Designing a nanobody against GTPase Era

The target is the Era-type G domain of Mycobacterium tuberculosis GTPase Era: HSGFVCLVGRPNTGKSTLTNALVGAKVAITSTRPQTTRHAIRGIVHSDDFQIILVDTPGLHRPRTLLGKRLNDLVRETYAAVDVIGLCIPADEAIGPGDRWIVEQLRSTGPANTTLVVIVTKIDKVPKEKVVAQLVAVSELVTNAAEIVPVSAMTGDRVDLLIDVLAAALPA

The starting nanobody, numbered sequentially along its chain: EVQLVESGGGLVQPGRSLTLSCAASGFTIEGRLMGWYRQAPGKQRELVAAIYEDMTNYADSVKGRFTISRDNAKNSIYLQMNSLRPEDTALYYCAASEGLRKFKYWGQGTQVTVSS

Structure prediction before any mutation:
């Protein structure tokens, strides 16, 4: 299994911290070259059985322009660039309009070949009861998710599980 | 084939206790989000309690009175219901997610009636 993964979500959902934890969990190469395509490579998570190429996308959650058509183009560009989208939703914040907006864009414009994995981040920041409450809420919100994985990038909790889930979702 | 079979419902007086059981077959409950839902006549189905690994969550209306638990060896979950009230009268459903995705598998339900 080998392919491209990007992490998406509202600002401050732990995407960057999670990217670093994913890269640090396996032997990885952090890209330092300028973006030569639409998406810069942030790192490669690699083993004998799989290769996960983590890429940045344009700010899916943050439209810089005044046009809704441009937002739809950004969603399509994200789908075209990757095999798996990891949607980050933090456990320590209620699901809000920004999360719902991203979910709707992914549902309404997603190509059939791109897999959606929901990542419930920051589980170390809340009591266990809140983690379960968020897992239930996410499972009801994101009905097209192929998997939902709770993680803590800070403690490493379930990061290896997330790597396995992302790798399994990549094309052979 | 996947099955969830609830048991333990019945007619009980207010203030008393019941234990509901849900036995799963055709899959293991370990690693899944499991839950108890209830539906009273004329009302929408609501989550009562959920469990994932050693983590639990409860509806505000049952906190302190109900306890969800899991026994992986028996492939079962339980709902201990204490201090039952007439408002707890409902058809209680066991539910299991596919992985951690939306609750996909449902039991037939077991009736709990709390009446004097």
């Amino acid at each position: 299994h080998s392919g491209f993964v990007c992490l998406v979500g509202r600002p401050n959902t732990g995407k960057s911290t999670l990217t670093n934890a994913l890269v640090g969990a396996k032997v990885a190469i952090t890209s330092t070259r300028p973006q030569t395509t639409r998406h810069a490579i942030r790192g490669i998570v690699h083993s004998d059985d799989f290769q996960i190429i983590l890429v940045d996308t344009p700010g899916l959650h943050r439209p810089r322009t005044l046009l809704g058509k441009r937002l739809n183009d950004l969603v399509r560009e994200t789908y075209a660039a990757v095999d798996v989208i990891g949607l980050c939703i933090p456990a320590d914040e209620a699901i809000g309009p920004g999360d719902r907006w991203i979910v709707e864009q992914l549902r309404s414009t997603g190509p059939a070949n791109t897999t959606l994995v929901v990542i419930v981040t920051k589980i170390d920041k809340v009591p266990k009861e809140k983690v379960v409450a968020q897992l239930v809420a996410v499972s009801e919100l994101v009905t097209n998710a192929a998997e939902i994985v709770p993680v803590s990038a800070m403690t490493g909790d379930r990061v290896d599980l997330l790597i396995d889930v992302l790798a399994a979702a990549l094309p052979a | 084939e996947v099955q969830l079979v609830e048991s333990g419902g019945g007619l009980v007086q207010p203030g008393r206790s019941l234990t509901l059981s849900c036995a799963a077959s055709g899959f293991t409950i370990e690693g899944r989000l499991m839950g108890w839902y209830r539906q009273a006549p004329g009302k929408q189905r609501e989550l009562v309690a959920a469990i994932y690994e050693d983590m639990t969550n409860y509806a505000d209306s049952v906190k302190g009175r109900f306890t969800i638990s899991r026994d992986n060896a028996k492939n079962s979950i339980y709902l201990q219901m204490n201090s039952l009230r007439p408002e707890d009268t409902a058809l209680y459903y066991c539910a299991a997610s596919e992985g951690l995705r939306k609750f996909k598998y449902w039991g037939q339900g077991t009736q709990v009636t709390v009446s004097s």

Every structure and outcome here is a computed view of the interface, not a laboratory measurement.

1. The binder's Glu53 forms a salt bridge with target Arg158, while its Asn57 hydrogen-bonds to the backbone of target Glu129. Does changing Glu53 to Asp and Asn57 to Arg compromise binding? Yes, severely, the prediction says. No reliable pose emerges, so we cannot divide the blame.

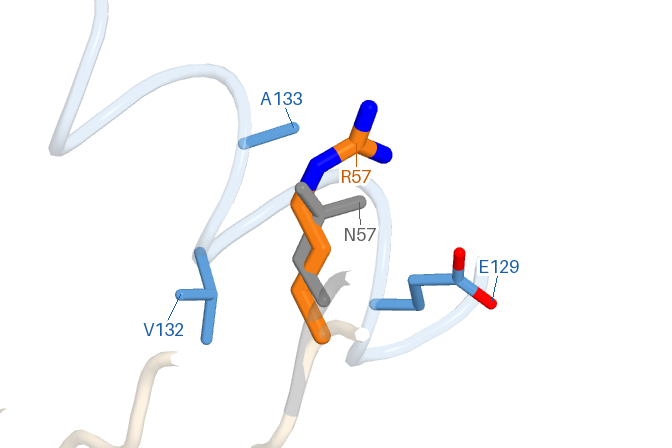
Asn57 to Arg, old side chain gray and new orange, with target Glu129, Val132 and Ala133 in blue. Only one of the repeated predictions is pictured each time, with dashes for its possible hydrogen bonds; some don't hold up in repeat predictions, and the text doesn't count them.

2. Lys102, in the binder's CDR3 loop, only grazes target Ser139 and Thr143. Would Lys102 to Pro improve, impair or maintain binding? It is predicted to impair it greatly. The binder finds no convincing placement, perhaps because proline restricts the loop's backbone.

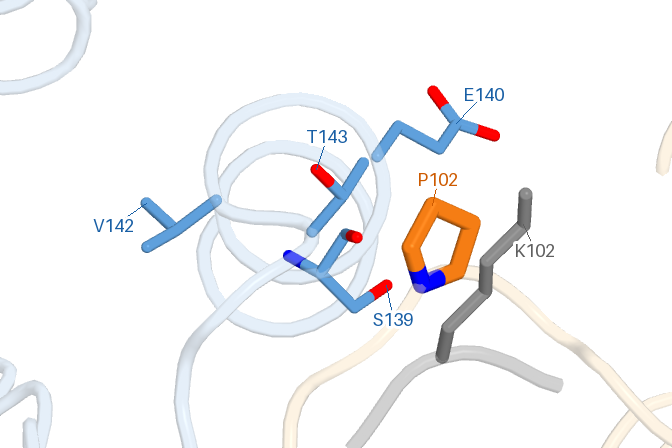
Lys102 to Pro, near target Ser139 and Thr143.

3. The binder's Met55, in CDR2, rests against Lys128, Val131 and Val132 on a target helix. If we can afford only improvements, does Met55 to Gln qualify? It doesn't; predicted binding falls sharply. The pose becomes uncertain, and a polar amide probably suits those valines poorly.

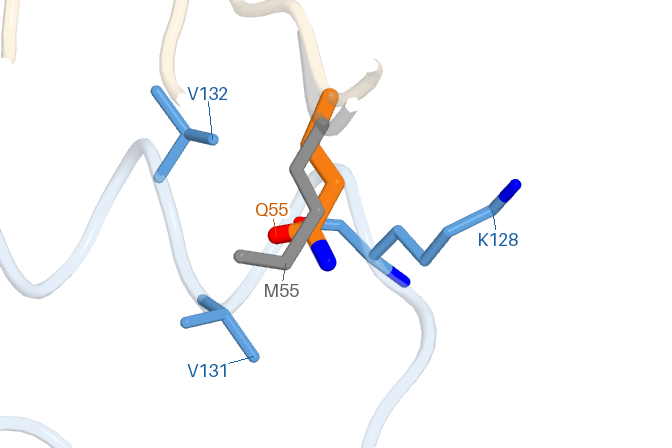
Met55 to Gln, with target Lys128, Val131 and Val132.

4. Besides its hydrogen bond, the binder's Asn57 lies against target Glu129, Val132 and Ala133. Does Asn57 to Val disrupt association? Yes, modelled association weakens. Valine touches the same residues but cannot hydrogen-bond through its side chain, which likely explains the loss.

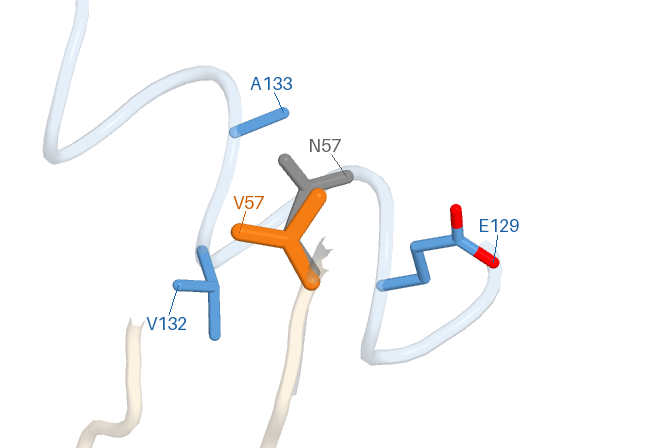
Asn57 to Val, with target Glu129, Val132 and Ala133.

5. Glu98, in the binder's CDR3, has no lasting target contact. What does Glu98 to Arg do to complex formation? It is predicted to favor it, and this design becomes the parent. Arginine merely brushes target Ala146 and Glu147, but the pose shifts, bringing binder Leu33 onto target Leu135 and binder Phe103 onto target Ser139 and Ile148. Removing a negative charge near Glu147 may help.

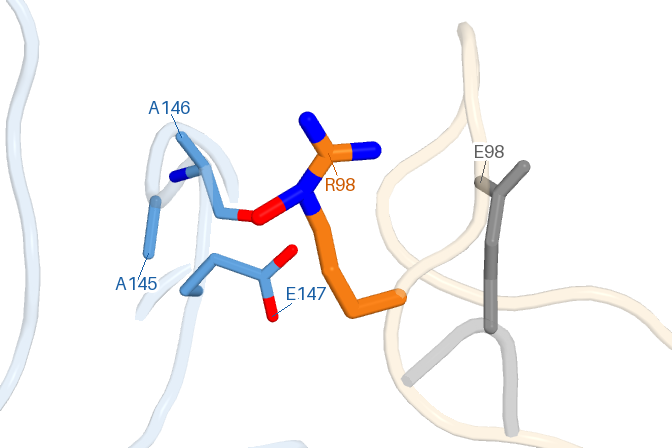
Glu98 to Arg, near target Ala145, Ala146 and Glu147.

6. In CDR2, binder Ala50 skims target Val132 and Val136, and binder Tyr52 lies against target Leu135, Pro150 and Arg158. True or false: with Ala50 to Leu and Tyr52 to Trp, binding falls below the parent's? True, by a wide predicted margin. No dependable pose remains. The larger side chains may crowd the interface, though neither is tested alone.

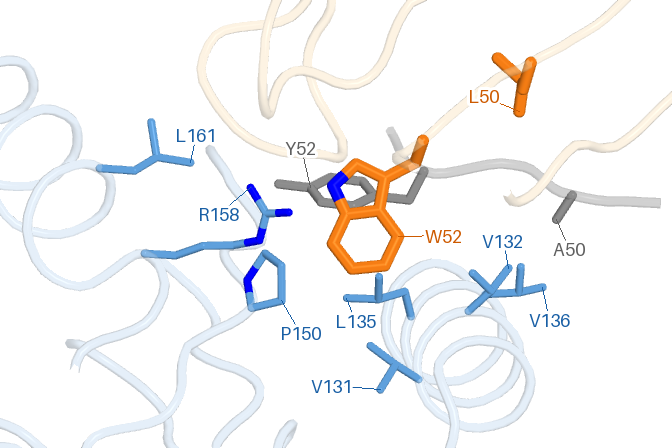
Ala50 to Leu and Tyr52 to Trp, with target Val132, Leu135, Val136 and Pro150.

7. The parent's Asn57 still bonds to the backbone of target Glu129. Does Asn57 to Arg, on its own, compromise binding? Yes, predicted binding suffers badly. Arginine keeps the packing and forms a salt bridge with Glu129 but, like valine, loses the backbone bond. Charge pairing seems a poor substitute for that short amide.

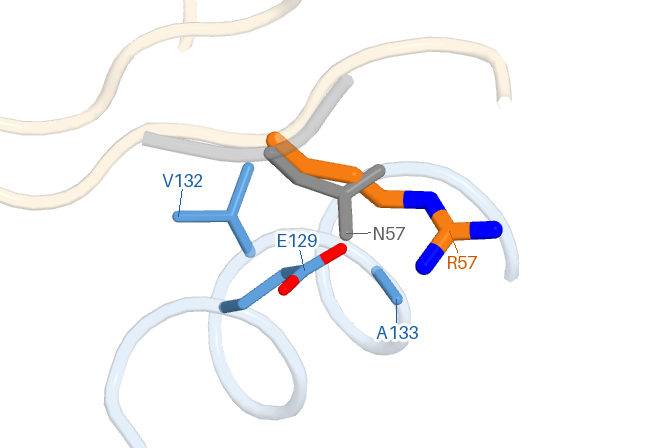
Asn57 to Arg, beside target Glu129, Val132 and Ala133.

8. The binder's Phe103, in CDR3, contacts target Ser139, Thr143, Ala145 and Ile148. Should Phe103 to Gln improve, impair or maintain binding? It is expected to maintain it, and the parent stays. Glutamine makes no persistent contact, but binder Arg101 gains contacts with target Thr115 and Ala146, possibly compensating.

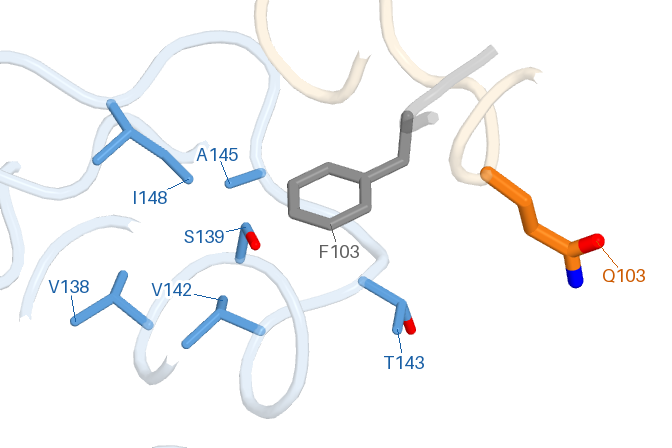
Phe103 to Gln, with target Ser139, Thr143, Ala145 and Ile148.

9. The parent's Arg98 scarcely reaches target Ala146 and Glu147, while its Phe103 covers the patch just described. Do Arg98 to Phe and Phe103 to Asn together earn a place? They do; predicted binding rises, and both carry forward. Phe98 only grazes target Ala146, while Asn103 hydrogen-bonds to the target backbone at Ser139, Val142 and Thr143. Those bonds plausibly help, but this step cannot separate the changes.

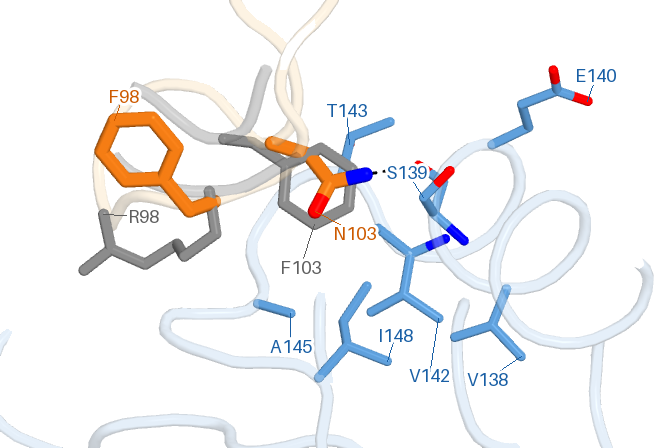
Arg98 to Phe and Phe103 to Asn, with target Ser139, Val142 and Thr143.

10. Asp54, in the binder's CDR2, makes a salt bridge with target Lys128. Does Asp54 to Trp disrupt association? No, computed association is about the same, and we keep the parent. Tryptophan leans on that lysine, perhaps replacing charge attraction with packing of similar worth.

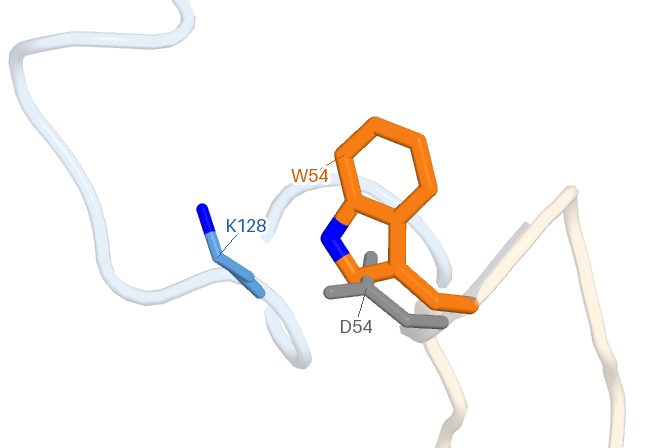
Asp54 to Trp, beside target Lys128.

11. The binder's Gly31, in CDR1, makes no consistent target contact. How does Gly31 to Asn affect complex formation? The prediction favors it, giving a new parent. Asn31 touches target Leu161, and both it and binder Tyr52 hydrogen-bond to target Arg158. Fuller coverage here apparently outweighs the losses, which include binder Glu53's salt bridge.

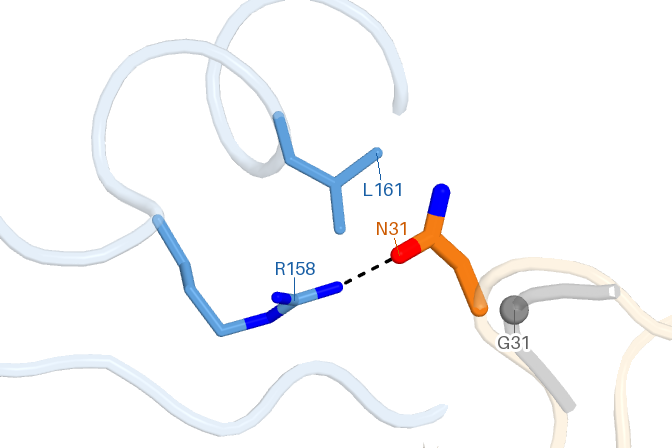
Gly31 to Asn, with target Arg158 and Leu161.

12. Leu100, in the binder's CDR3, now hardly meets target Ala146. True or false: Leu100 to Glu weakens binding? False; predicted binding holds level, and the parent stands. Glutamate settles against Ala146 while contacts elsewhere come and go, suggesting a tolerant position.

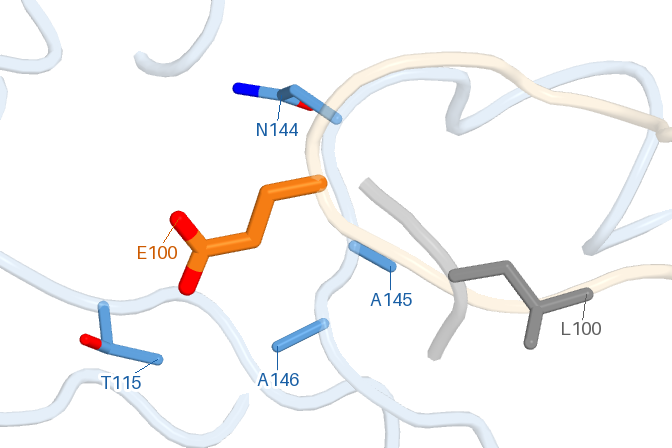
Leu100 to Glu near target Ala145 and Ala146, with the old binder overlaid on the new pose.

13. The binder's Ser97, also in CDR3, lightly touches target Ser139. Does Ser97 to Thr compromise binding? No, modelled binding is intact but no better, so the parent remains. Threonine sits more fully against Ser139. Binder Asn31 and Tyr52 lose their hydrogen bonds to target Arg158, so those bonds seem replaceable.

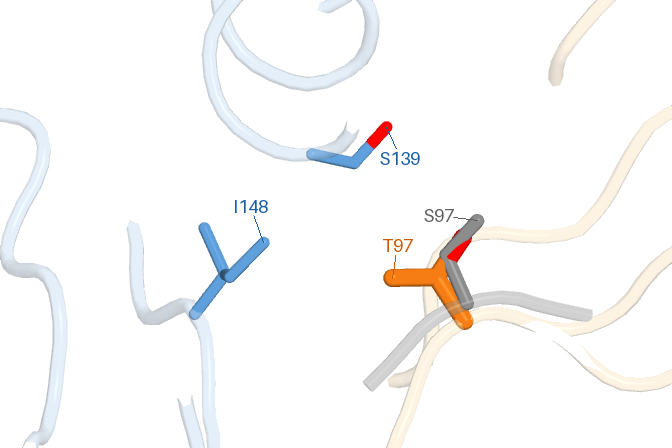
Ser97 to Thr, with target Ser139 and Ile148.

14. The parent's Asn103 bonds to the backbone of target Ser139 and rests on Thr143. Would reverting Asn103 to Phe improve, impair or maintain binding? It is predicted to impair it. The ring regains its earlier contacts, but the backbone bond disappears and binder Phe98 leaves Ser139. Asparagine seems the better fit in this loop.

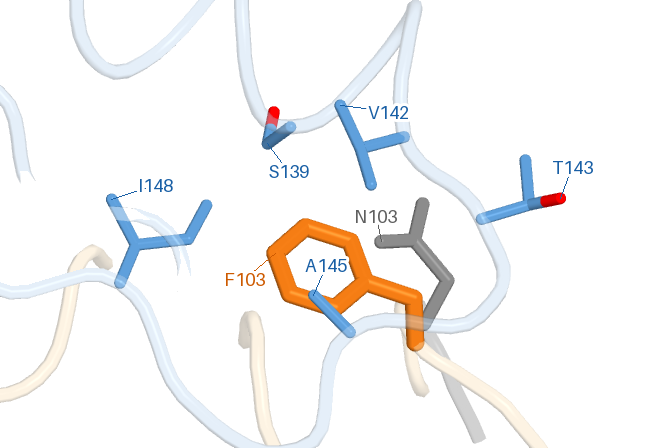
Asn103 to Phe, with target Ser139, Thr143, Ala145 and Ile148.

15. The binder's Gly99 pairs backbone to backbone with target Ala146, and its Asn103 holds target Ser139. Do Gly99 to Asn and Asn103 to Phe qualify as an improvement? They don't; predicted binding is flat. Both new residues touch the target only faintly, while binder Phe98 gains target Val142. Asn99 appears to offset the cost of Phe103, perhaps by rearranging the loop.

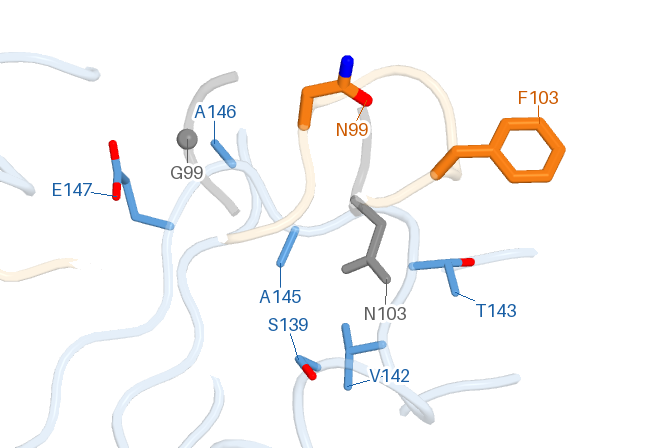
Gly99 to Asn and Asn103 to Phe, near target Ser139, Thr143, Ala145 and Ala146.

The best design comes from step 11 and carries Gly31 to Asn, Glu98 to Phe and Phe103 to Asn. It has a confidently modelled interface and is predicted to bind far better than the start: EVQLVESGGGLVQPGRSLTLSCAASGFTIENRLMGWYRQAPGKQRELVAAIYEDMTNYADSVKGRFTISRDNAKNSIYLQMNSLRPEDTALYYCAASFGLRKNKYWGQGTQVTVSS

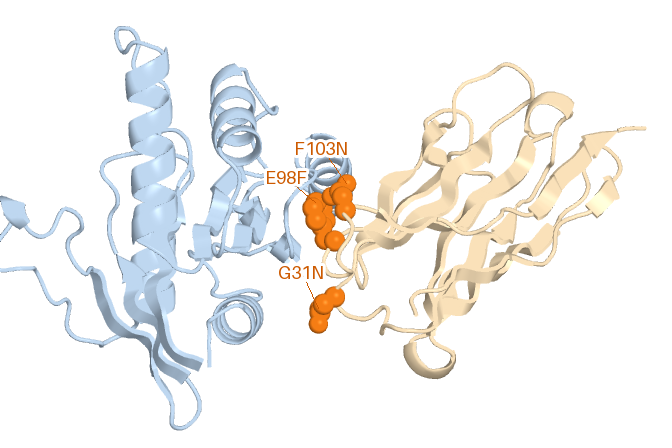
The final complex, target pale blue and binder pale orange, with side chains that differ from the start as orange spheres.

So what does this target want? Along its helix from Lys128 to Val136, the predictions favor nonpolar packing from binder Leu33, Leu47, Tyr52 and Met55. They favor a short amide at binder position 57 to reach the backbone of target Glu129, whose charge binder Lys63 pairs with.

In CDR3 they favor Asn103 bonding to the target backbone, alongside Phe98, which in the final model lies against target Val138, Ser139, Ala145, Glu147 and Ile148. In CDR1 they favor Asn31 facing target Arg158 and Leu161.

Binder positions 54, 97 and 100 tolerate the changes tried. The predictions argue against proline at 102, glutamine at 55, valine or arginine at 57, and enlarging 50 and 52 together.